Nanobody design against an Lrp/AsnC ligand binding domain

The target is an Lrp/AsnC ligand binding domain-containing protein from Nitrososphaerota, possibly just one domain of it: MNKAFVLLNVKSGYEDSIKDALKKIRGVTISHAIYGKYDFMITMESSTQDELKIDIFALRKMTGVTSTLSMIVIE

The starting binder is a nanobody, numbered sequentially along its chain: QVQLVESGGGLVQAGGSLRLSCAASGSISDFFYVGWYRQAPGKQRELVAVILSTGDTLYADSVEGRSTISSDNAKNTVYLQLSSLKPEDTAVYYCNAYKGSSRYRGESYNYWGQGTQVTVSS

Backbone model:
Amino acid sequence: MNKAFVLLNVKSGYEDSIKDALKKIRGVTISHAIYGKYDFMITMESSTQDELKIDIFALRKMTGVTSTLSMIVIE
Amino acid sequence: QVQLVESGGGLVQAGGSLRLSCAASGSISDFFYVGWYRQAPGKQRELVAVILSTGDTLYADSVEGRSTISSDNAKNTVYLQLSSLKPEDTAVYYCNAYKGSSRYRGESYNYWGQGTQVTVSS
């Protein structure tokens, strides 16, 4: 199983639309709204590295996402 | 239920070009993304290119600069233009479409075509 943690920042007013869009990405298993430098922490899982790569790419391209930081799990 | 049919494969000389087509039985604007994979004999299937519903594209390093993925929503078709073909590009090319819903039950979220053979001769 291929895993990643992704931190997201979103434009003000896009929080609800981002929550809804995250439900449509197959690899998103858990999302948390958080306090701090980032607005959301996302746990991702995929059966292949290619699927994980596509899903992270899709996260970055969601309307309202201003920045992302991806942390690929190696163990 | 969505069906994907690839076409445009064939035998081509090194340095040549091909355009692969993936025709969908339903609207491609309904998919989260559509992409192309390839599998050479004895190798794992690998990503070639993907186009998101937003129009954003992602390419594998092995084909970047030599490929273009595009969509024609009116024809429910996604194209992969391959150029500067090398013998290493010889593979069966598969179209893949993902219609995202984490609540989906019964049918697979992923749809795959049957593949089209591309053979690049030296």

All structures and shifts in binding described here are computed predictions, and none has been measured.

Trial 1. Does changing L to K at position 52, in the binder's CDR2, leave predicted affinity intact? Result: No, predicted affinity drops sharply. The leucine rests against F57, A58 and K61 on a target helix, whereas the lysine variant has no reliable pose. A likely reason is that a positive charge suits neither this largely nonpolar patch nor the nearby target lysine.

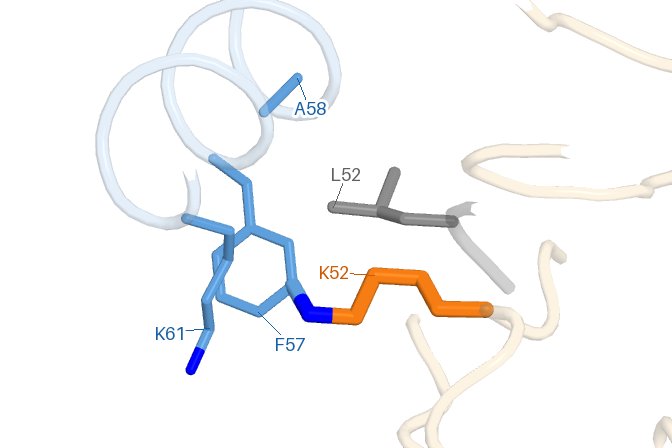
L to K at binder position 52 beside target F57, A58 and K61, with the old side chain gray, the new one orange and target residues blue. Each close-up shows one of several predicted models, with close polar atoms joined by dashes; the description keeps to bonds found in a majority of the models.

Trial 2. True or false: with F to I at position 32, in CDR1, the binder is predicted to bind less tightly than the best design so far. Result: False; predicted binding is roughly equal. Phenylalanine lies against target I25 and A58, while isoleucine meets target K24 instead. One hydrophobic contact seems able to stand in for another here, but without a gain, F32 stays.

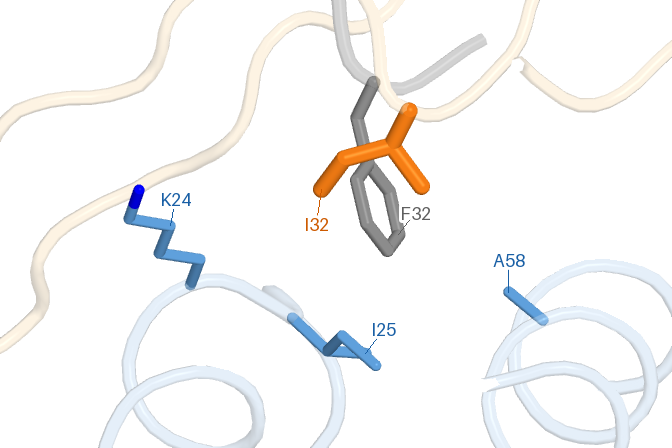
F to I at binder position 32, with target K24, I25 and A58.

Trial 3. Would the variant with L to G at position 52 be expected to bind better or worse than the best design so far? Result: Far worse, by prediction. Glycine has no side chain to cover target F57, A58 and K61, and the complex cannot be placed with confidence. Since this change adds no charge, losing the leucine's hydrophobic bulk may be enough to explain the drop.

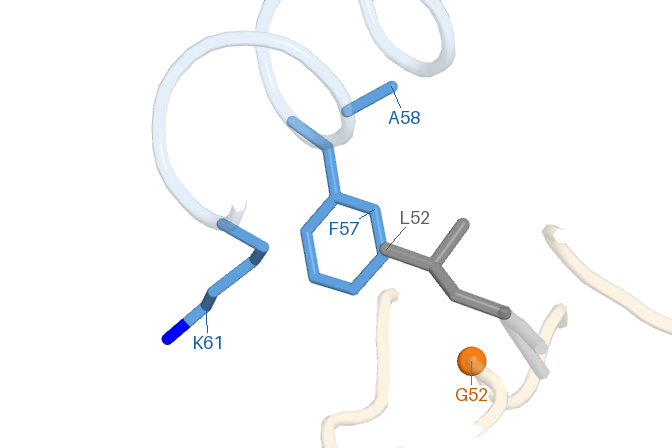
L to G at binder position 52, with target F57, A58 and K61.

Trial 4. Is the binder predicted to bind better or worse after S to P at position 101, in CDR3? Result: Neither, it should be similar. Serine only grazes target K23 and K24, and proline grazes K24 alone. Binder Y98 also loses its hydrogen bond to the backbone of target R26, at no apparent net cost. The binder keeps S101.

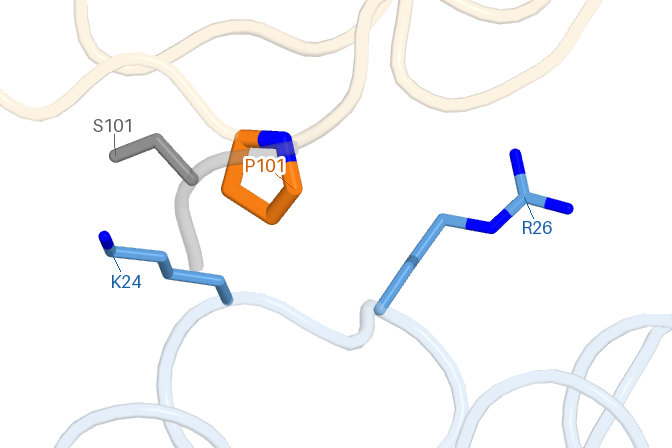
S to P at binder position 101, with target K24 and R26.

Trial 5. Would ordering S to D at position 102, in CDR3, be expected to give a better binder? Result: No, the prediction is an equivalent binder. Serine brushes target K23, and aspartate makes no lasting contact. A negative charge might seem useful near a lysine, but no pairing forms, and S102 remains.

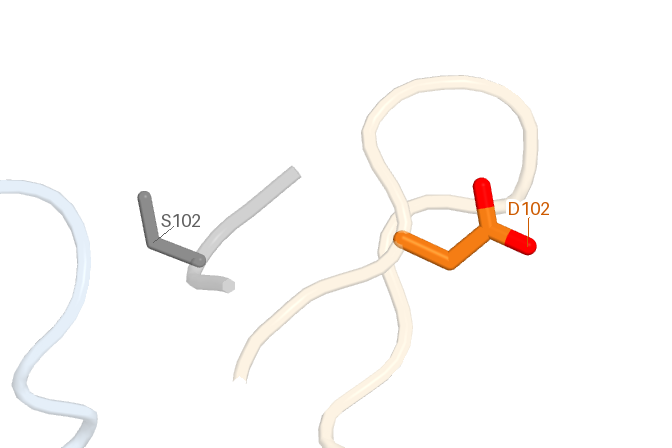
S to D at binder position 102, with the old binder laid onto the new pose and no target residue close enough to draw.

Trial 6. If we swap in Y to V at position 33, in CDR1, and L to I at position 58, in CDR2, does the modelled hold on the target differ? Result: Yes, the modelled hold is much weaker. Binder Y33 hydrogen bonds to target R26 and lies against R26 and I54, while binder L58 covers target K53, I54 and F57. The variant yields no trustworthy pose. Valine lacks tyrosine's reach and hydroxyl, and isoleucine branches differently from leucine, so either or both could be responsible.

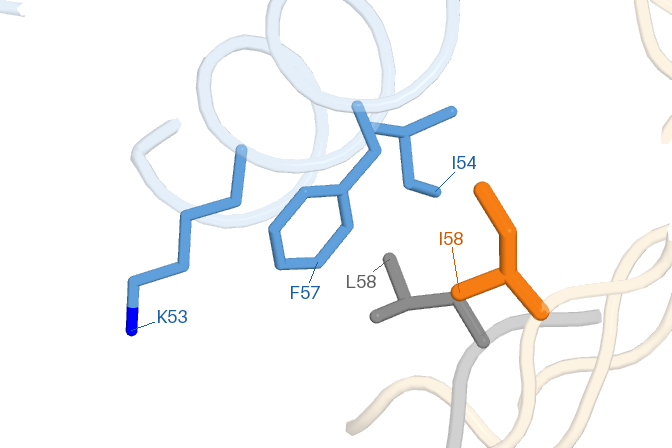
L to I at binder position 58, with target K53, I54 and F57.

Trial 7. Does N to D at position 110, in CDR3, leave predicted affinity intact? Result: No, predicted affinity actually increases. Asparagine makes only glancing contact with target R26 and E51, whereas aspartate forms a salt bridge with R26. The two side chains are nearly the same size, so the added negative charge is the likely source of the gain. This variant becomes the best design so far.

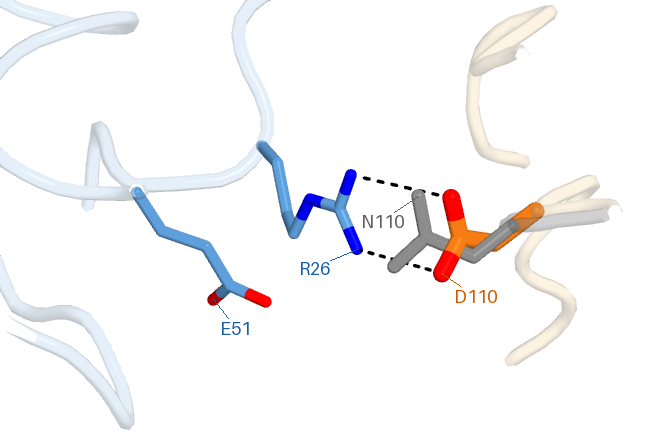
N to D at binder position 110, with target R26 and E51.

Trial 8. True or false: with Y to F at position 98, in CDR3, the binder is predicted to bind less tightly than the best design so far. Result: True, it is predicted to bind less tightly. Both rings lean on target R26, but only tyrosine hydrogen bonds to the target backbone at K24 and R26. In this design the hydroxyl appears to be useful, and Y98 is retained.

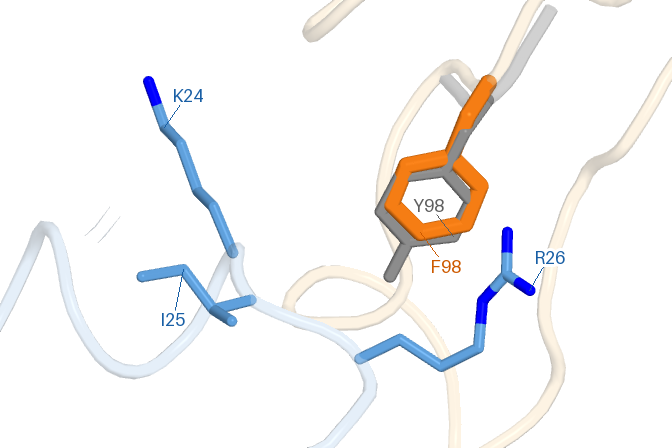
Y to F at binder position 98, with target K24, I25 and R26.

Trial 9. Would the variant with G to K at position 100 and R to E at position 103, both in CDR3, be expected to bind better or worse than the best design so far? Result: Better, by prediction. Glycine has no stable contact, while the new lysine lies against target K24, plausibly through its long hydrocarbon stem. At position 103, arginine skims target K23 and glutamate makes no persistent contact. The new packing could help, as could reversing a positive charge near target lysines, and this trial cannot separate the two. Both changes are carried forward alongside D110.

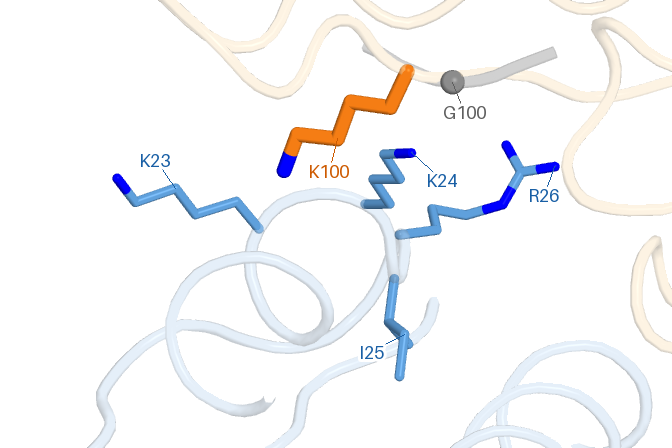
G to K at binder position 100, with target K23, K24, I25 and R26.

Trial 10. Is the binder predicted to bind better or worse after D to W at position 110? Result: Much worse, apparently. Tryptophan presses against target R26 and E51 but cannot form the salt bridge. Binder Y33 and Y98 also lose their hydrogen bonds to R26, and binder L52 loses contact with target K61. The large ring seems both to remove a useful charge and to unsettle the wider interface.

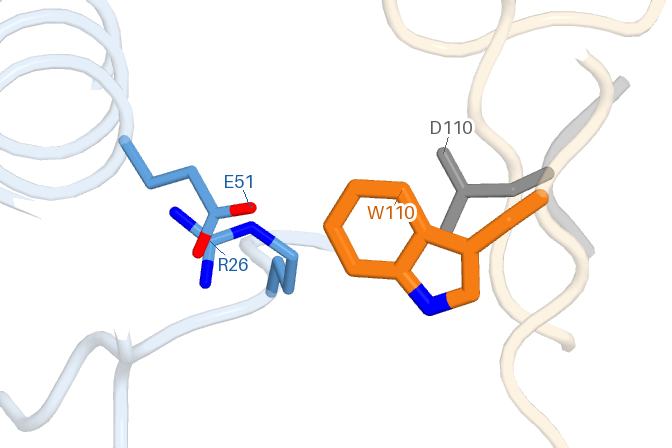
D to W at binder position 110, with target R26 and E51.

Trial 11. Would ordering Y to F at position 98, now with K100 and E103 in place, be expected to give a better binder? Result: Yes, the prediction is a better binder. Here tyrosine bonds to the target backbone only at R26. Phenylalanine gives up that bond but still rests on R26, while binder K100 gains contact with R26 and binder Y104 with target L22 and K23. Losing the hydroxyl may let the altered CDR3 settle more closely. The change that hurt in trial 8 thus helps among different neighbours, and F98 joins the best design so far.

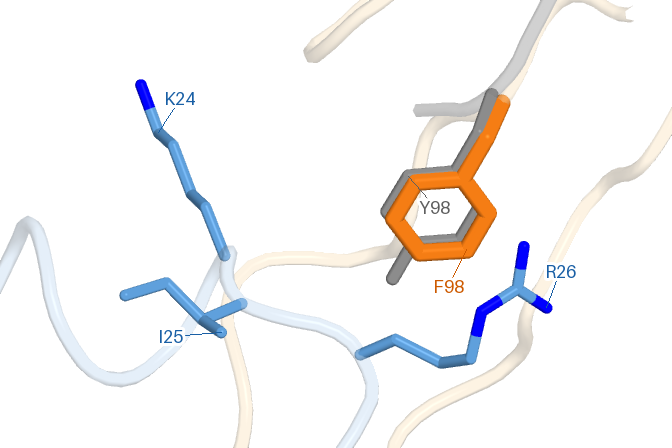
Y to F at binder position 98, with target K24, I25 and R26.

Trial 12. If we swap in L to Q at position 52, does the modelled hold on the target differ? Result: Yes, the model has it losing hold badly. Leucine's contacts with target F57, A58 and K61 give way to an uncertain pose. Glutamine is uncharged and fairly close to leucine in size, but polar. Together with the lysine and glycine variants, this suggests that the site needs a hydrophobic side chain.

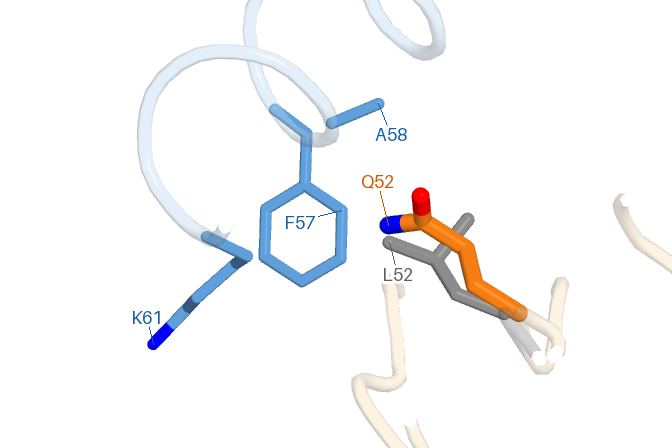
L to Q at binder position 52, with the variant laid onto the earlier design's pose beside target F57, A58 and K61.

Trial 13. Does L to Y at position 58 leave predicted affinity intact? Result: No, predicted affinity drops. Tyrosine keeps leucine's contacts with target I54 and F57 but loses K53. Binder Y33 trades its original hydrogen bond to target R26 for bonds to the R26 backbone and target D55, and gains packing against R26. Binder F32 and S102 both lose target K24. The larger ring probably shifts the binder into a less favorable fit, so L58 stays.

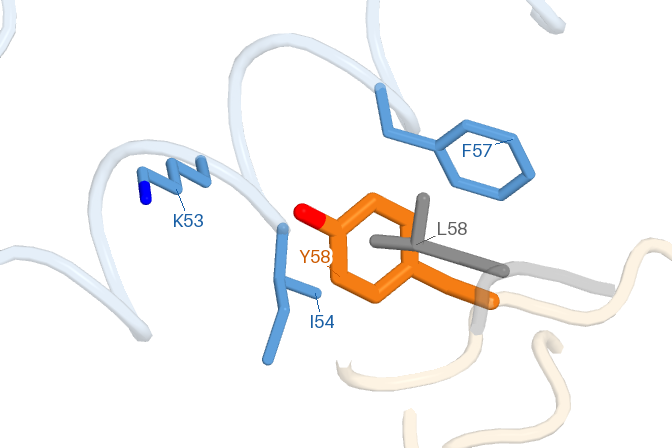
L to Y at binder position 58, with target K53, I54 and F57.

Trial 14. True or false: with K to Y at position 100, the binder is predicted to bind less tightly than the best design so far. Result: True, its predicted binding is far weaker. Lysine hydrogen bonds to the backbone of target K23 and lies along K24 and R26. Tyrosine bonds to the R26 backbone instead and adds contact with I25, while binder R105 gains contact with I25 and a bond to the target V28 backbone. However, binder F32 and S102 lose target K24, and binder Y104 loses target L22. These trades do not readily explain so large a drop, though a flexible lysine may fit the loop better than a rigid ring.

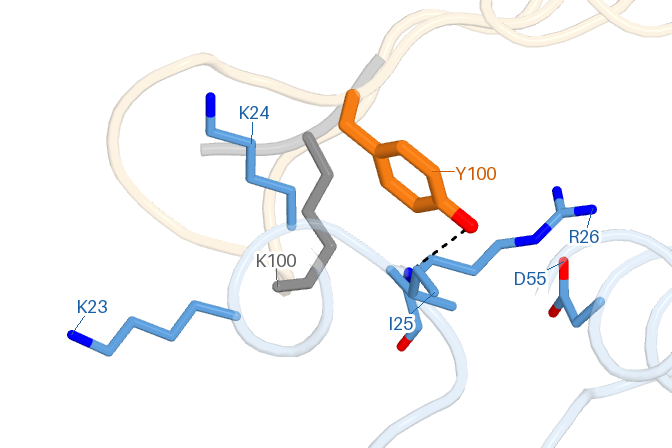
K to Y at binder position 100, with target K23, K24, I25, R26 and D55.

Trial 15. Would the variant with F to Y at position 98 and K to L at position 99, in CDR3, be expected to bind better or worse than the best design so far? Result: Far worse, by prediction. Tyrosine restores the bond to the backbone of target R26, but the K100 and Y104 contacts gained in trial 11 disappear, and binder D110 comes near the like charge of target E51. Neither residue at position 99 touches the target consistently. Trial 11 already points to a cost for tyrosine in this setting, and leucine may add to it indirectly, though it is not tried alone. F98 and K99 remain.

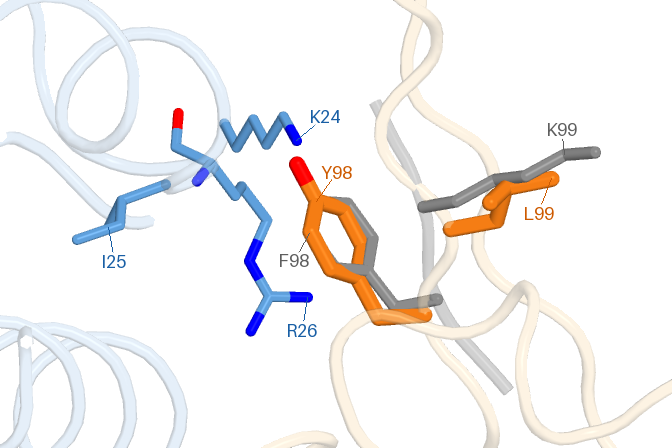
F to Y at binder position 98 and K to L at position 99, with target K24, I25 and R26.

Trial 16. Is the binder predicted to bind better or worse after Y to R at position 59, in CDR2? Result: Neither, it should be similar. Tyrosine just reaches target K53, and arginine has no regular partner on the target. This position seems too peripheral to matter much, and Y59 is kept.

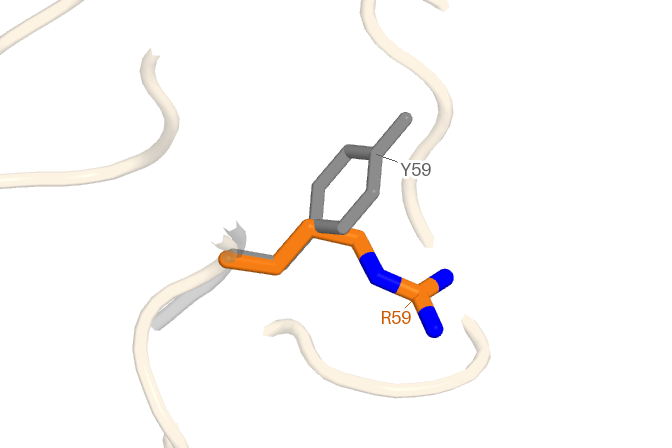
Y to R at binder position 59, with no target residue close enough to draw.

Trial 17. Would ordering F to D at position 32 together with F to E at position 98 be expected to give a better binder? Result: No, the prediction is a much worse binder. Binder F32 now rests on target K24, I25 and A58, and binder F98 on target R26. With both replaced, no dependable pose emerges. Despite the positive charges nearby, these sites may need nonpolar surface more than acids, although the loss cannot be assigned to either change alone.

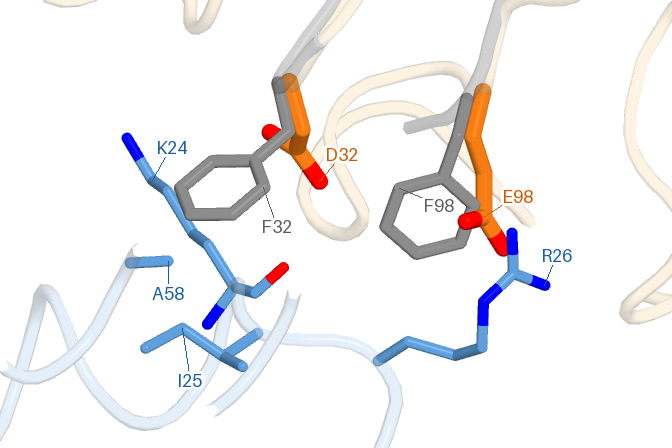
F to D at binder position 32 and F to E at position 98, with the variant laid onto the earlier design's pose beside target K24, I25, R26 and A58.

Trial 18. If we swap in D to Y at position 110, does the modelled hold on the target differ? Result: Yes, the modelled hold weakens greatly. Tyrosine lies against target R26 and hydrogen bonds to it, but the salt bridge is gone. Taken with asparagine and tryptophan, this suggests that neutral contacts here cannot replace a compact negative charge.

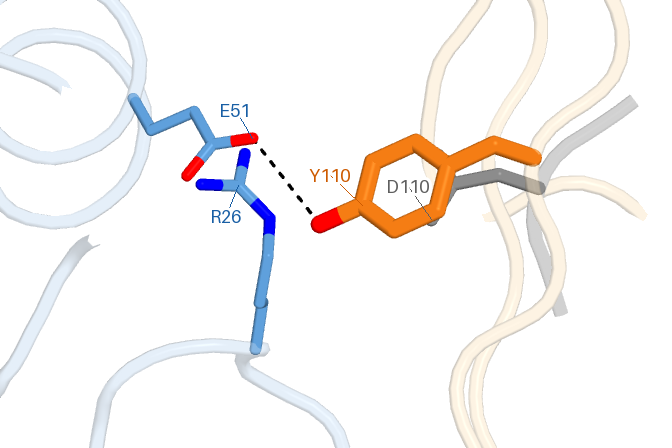
D to Y at binder position 110, with target R26 and E51.

Trial 19. Does E to R at position 103 leave predicted affinity intact? Result: Yes, predicted affinity is essentially intact. Both side chains merely brush target K23. Since restoring arginine makes little difference, K100 is the likelier source of the gain in trial 9, although position 98 has changed since then. E103 stays.

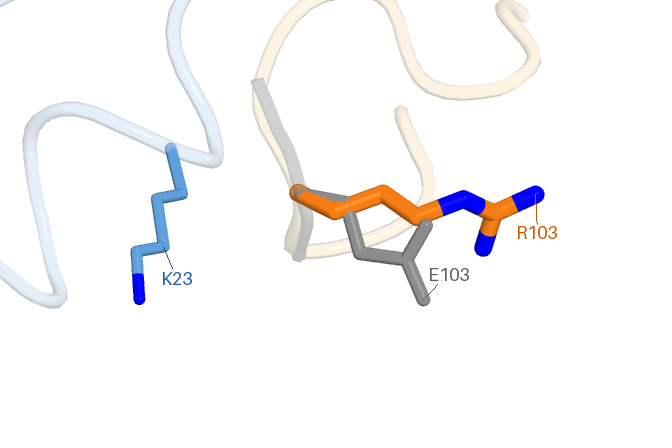
E to R at binder position 103, with target K23.

The best design overall comes from trial 11. It carries Y to F at position 98, G to K at 100, R to E at 103 and N to D at 110, and is predicted to bind far better than the start, with a confidently modelled interface. Its sequence is: QVQLVESGGGLVQAGGSLRLSCAASGSISDFFYVGWYRQAPGKQRELVAVILSTGDTLYADSVEGRSTISSDNAKNTVYLQLSSLKPEDTAVYYCNAFKKSSEYRGESYDYWGQGTQVTVSS

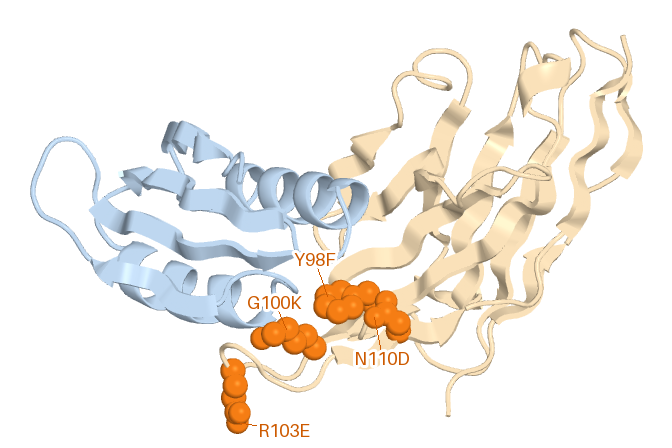
The whole final complex, with the target pale blue, the binder pale orange and the side chains that differ from the start as orange spheres.

Along the target helix bearing I54, F57 and A58, the predictions favor hydrophobic side chains of moderate size. Keep leucine at binder positions 52 and 58, avoiding charge, polarity or glycine at 52 and tyrosine's bulk at 58. A hydrophobe at binder position 32 and tyrosine at 33 link this helix to the target loop holding I25 and R26. Binder L47 and D56 also contact the helix, but are never varied.

Around target R26, the predictions favor aspartate at binder position 110 for the salt bridge, flexible lysine at 100 and, with the rest of this CDR3 in place, phenylalanine at 98. In that arrangement binder Y104 spreads over target L22, K23, V28 and T29 and hydrogen bonds to S31. Binder positions 59, 101, 102 and 103 tolerate the changes tried. The predictions argue against large rings at 100 or 110 and against replacing both phenylalanines, at 32 and 98, with acids. On this lysine- and arginine-rich surface, an acid is favored where it forms a definite charge pair.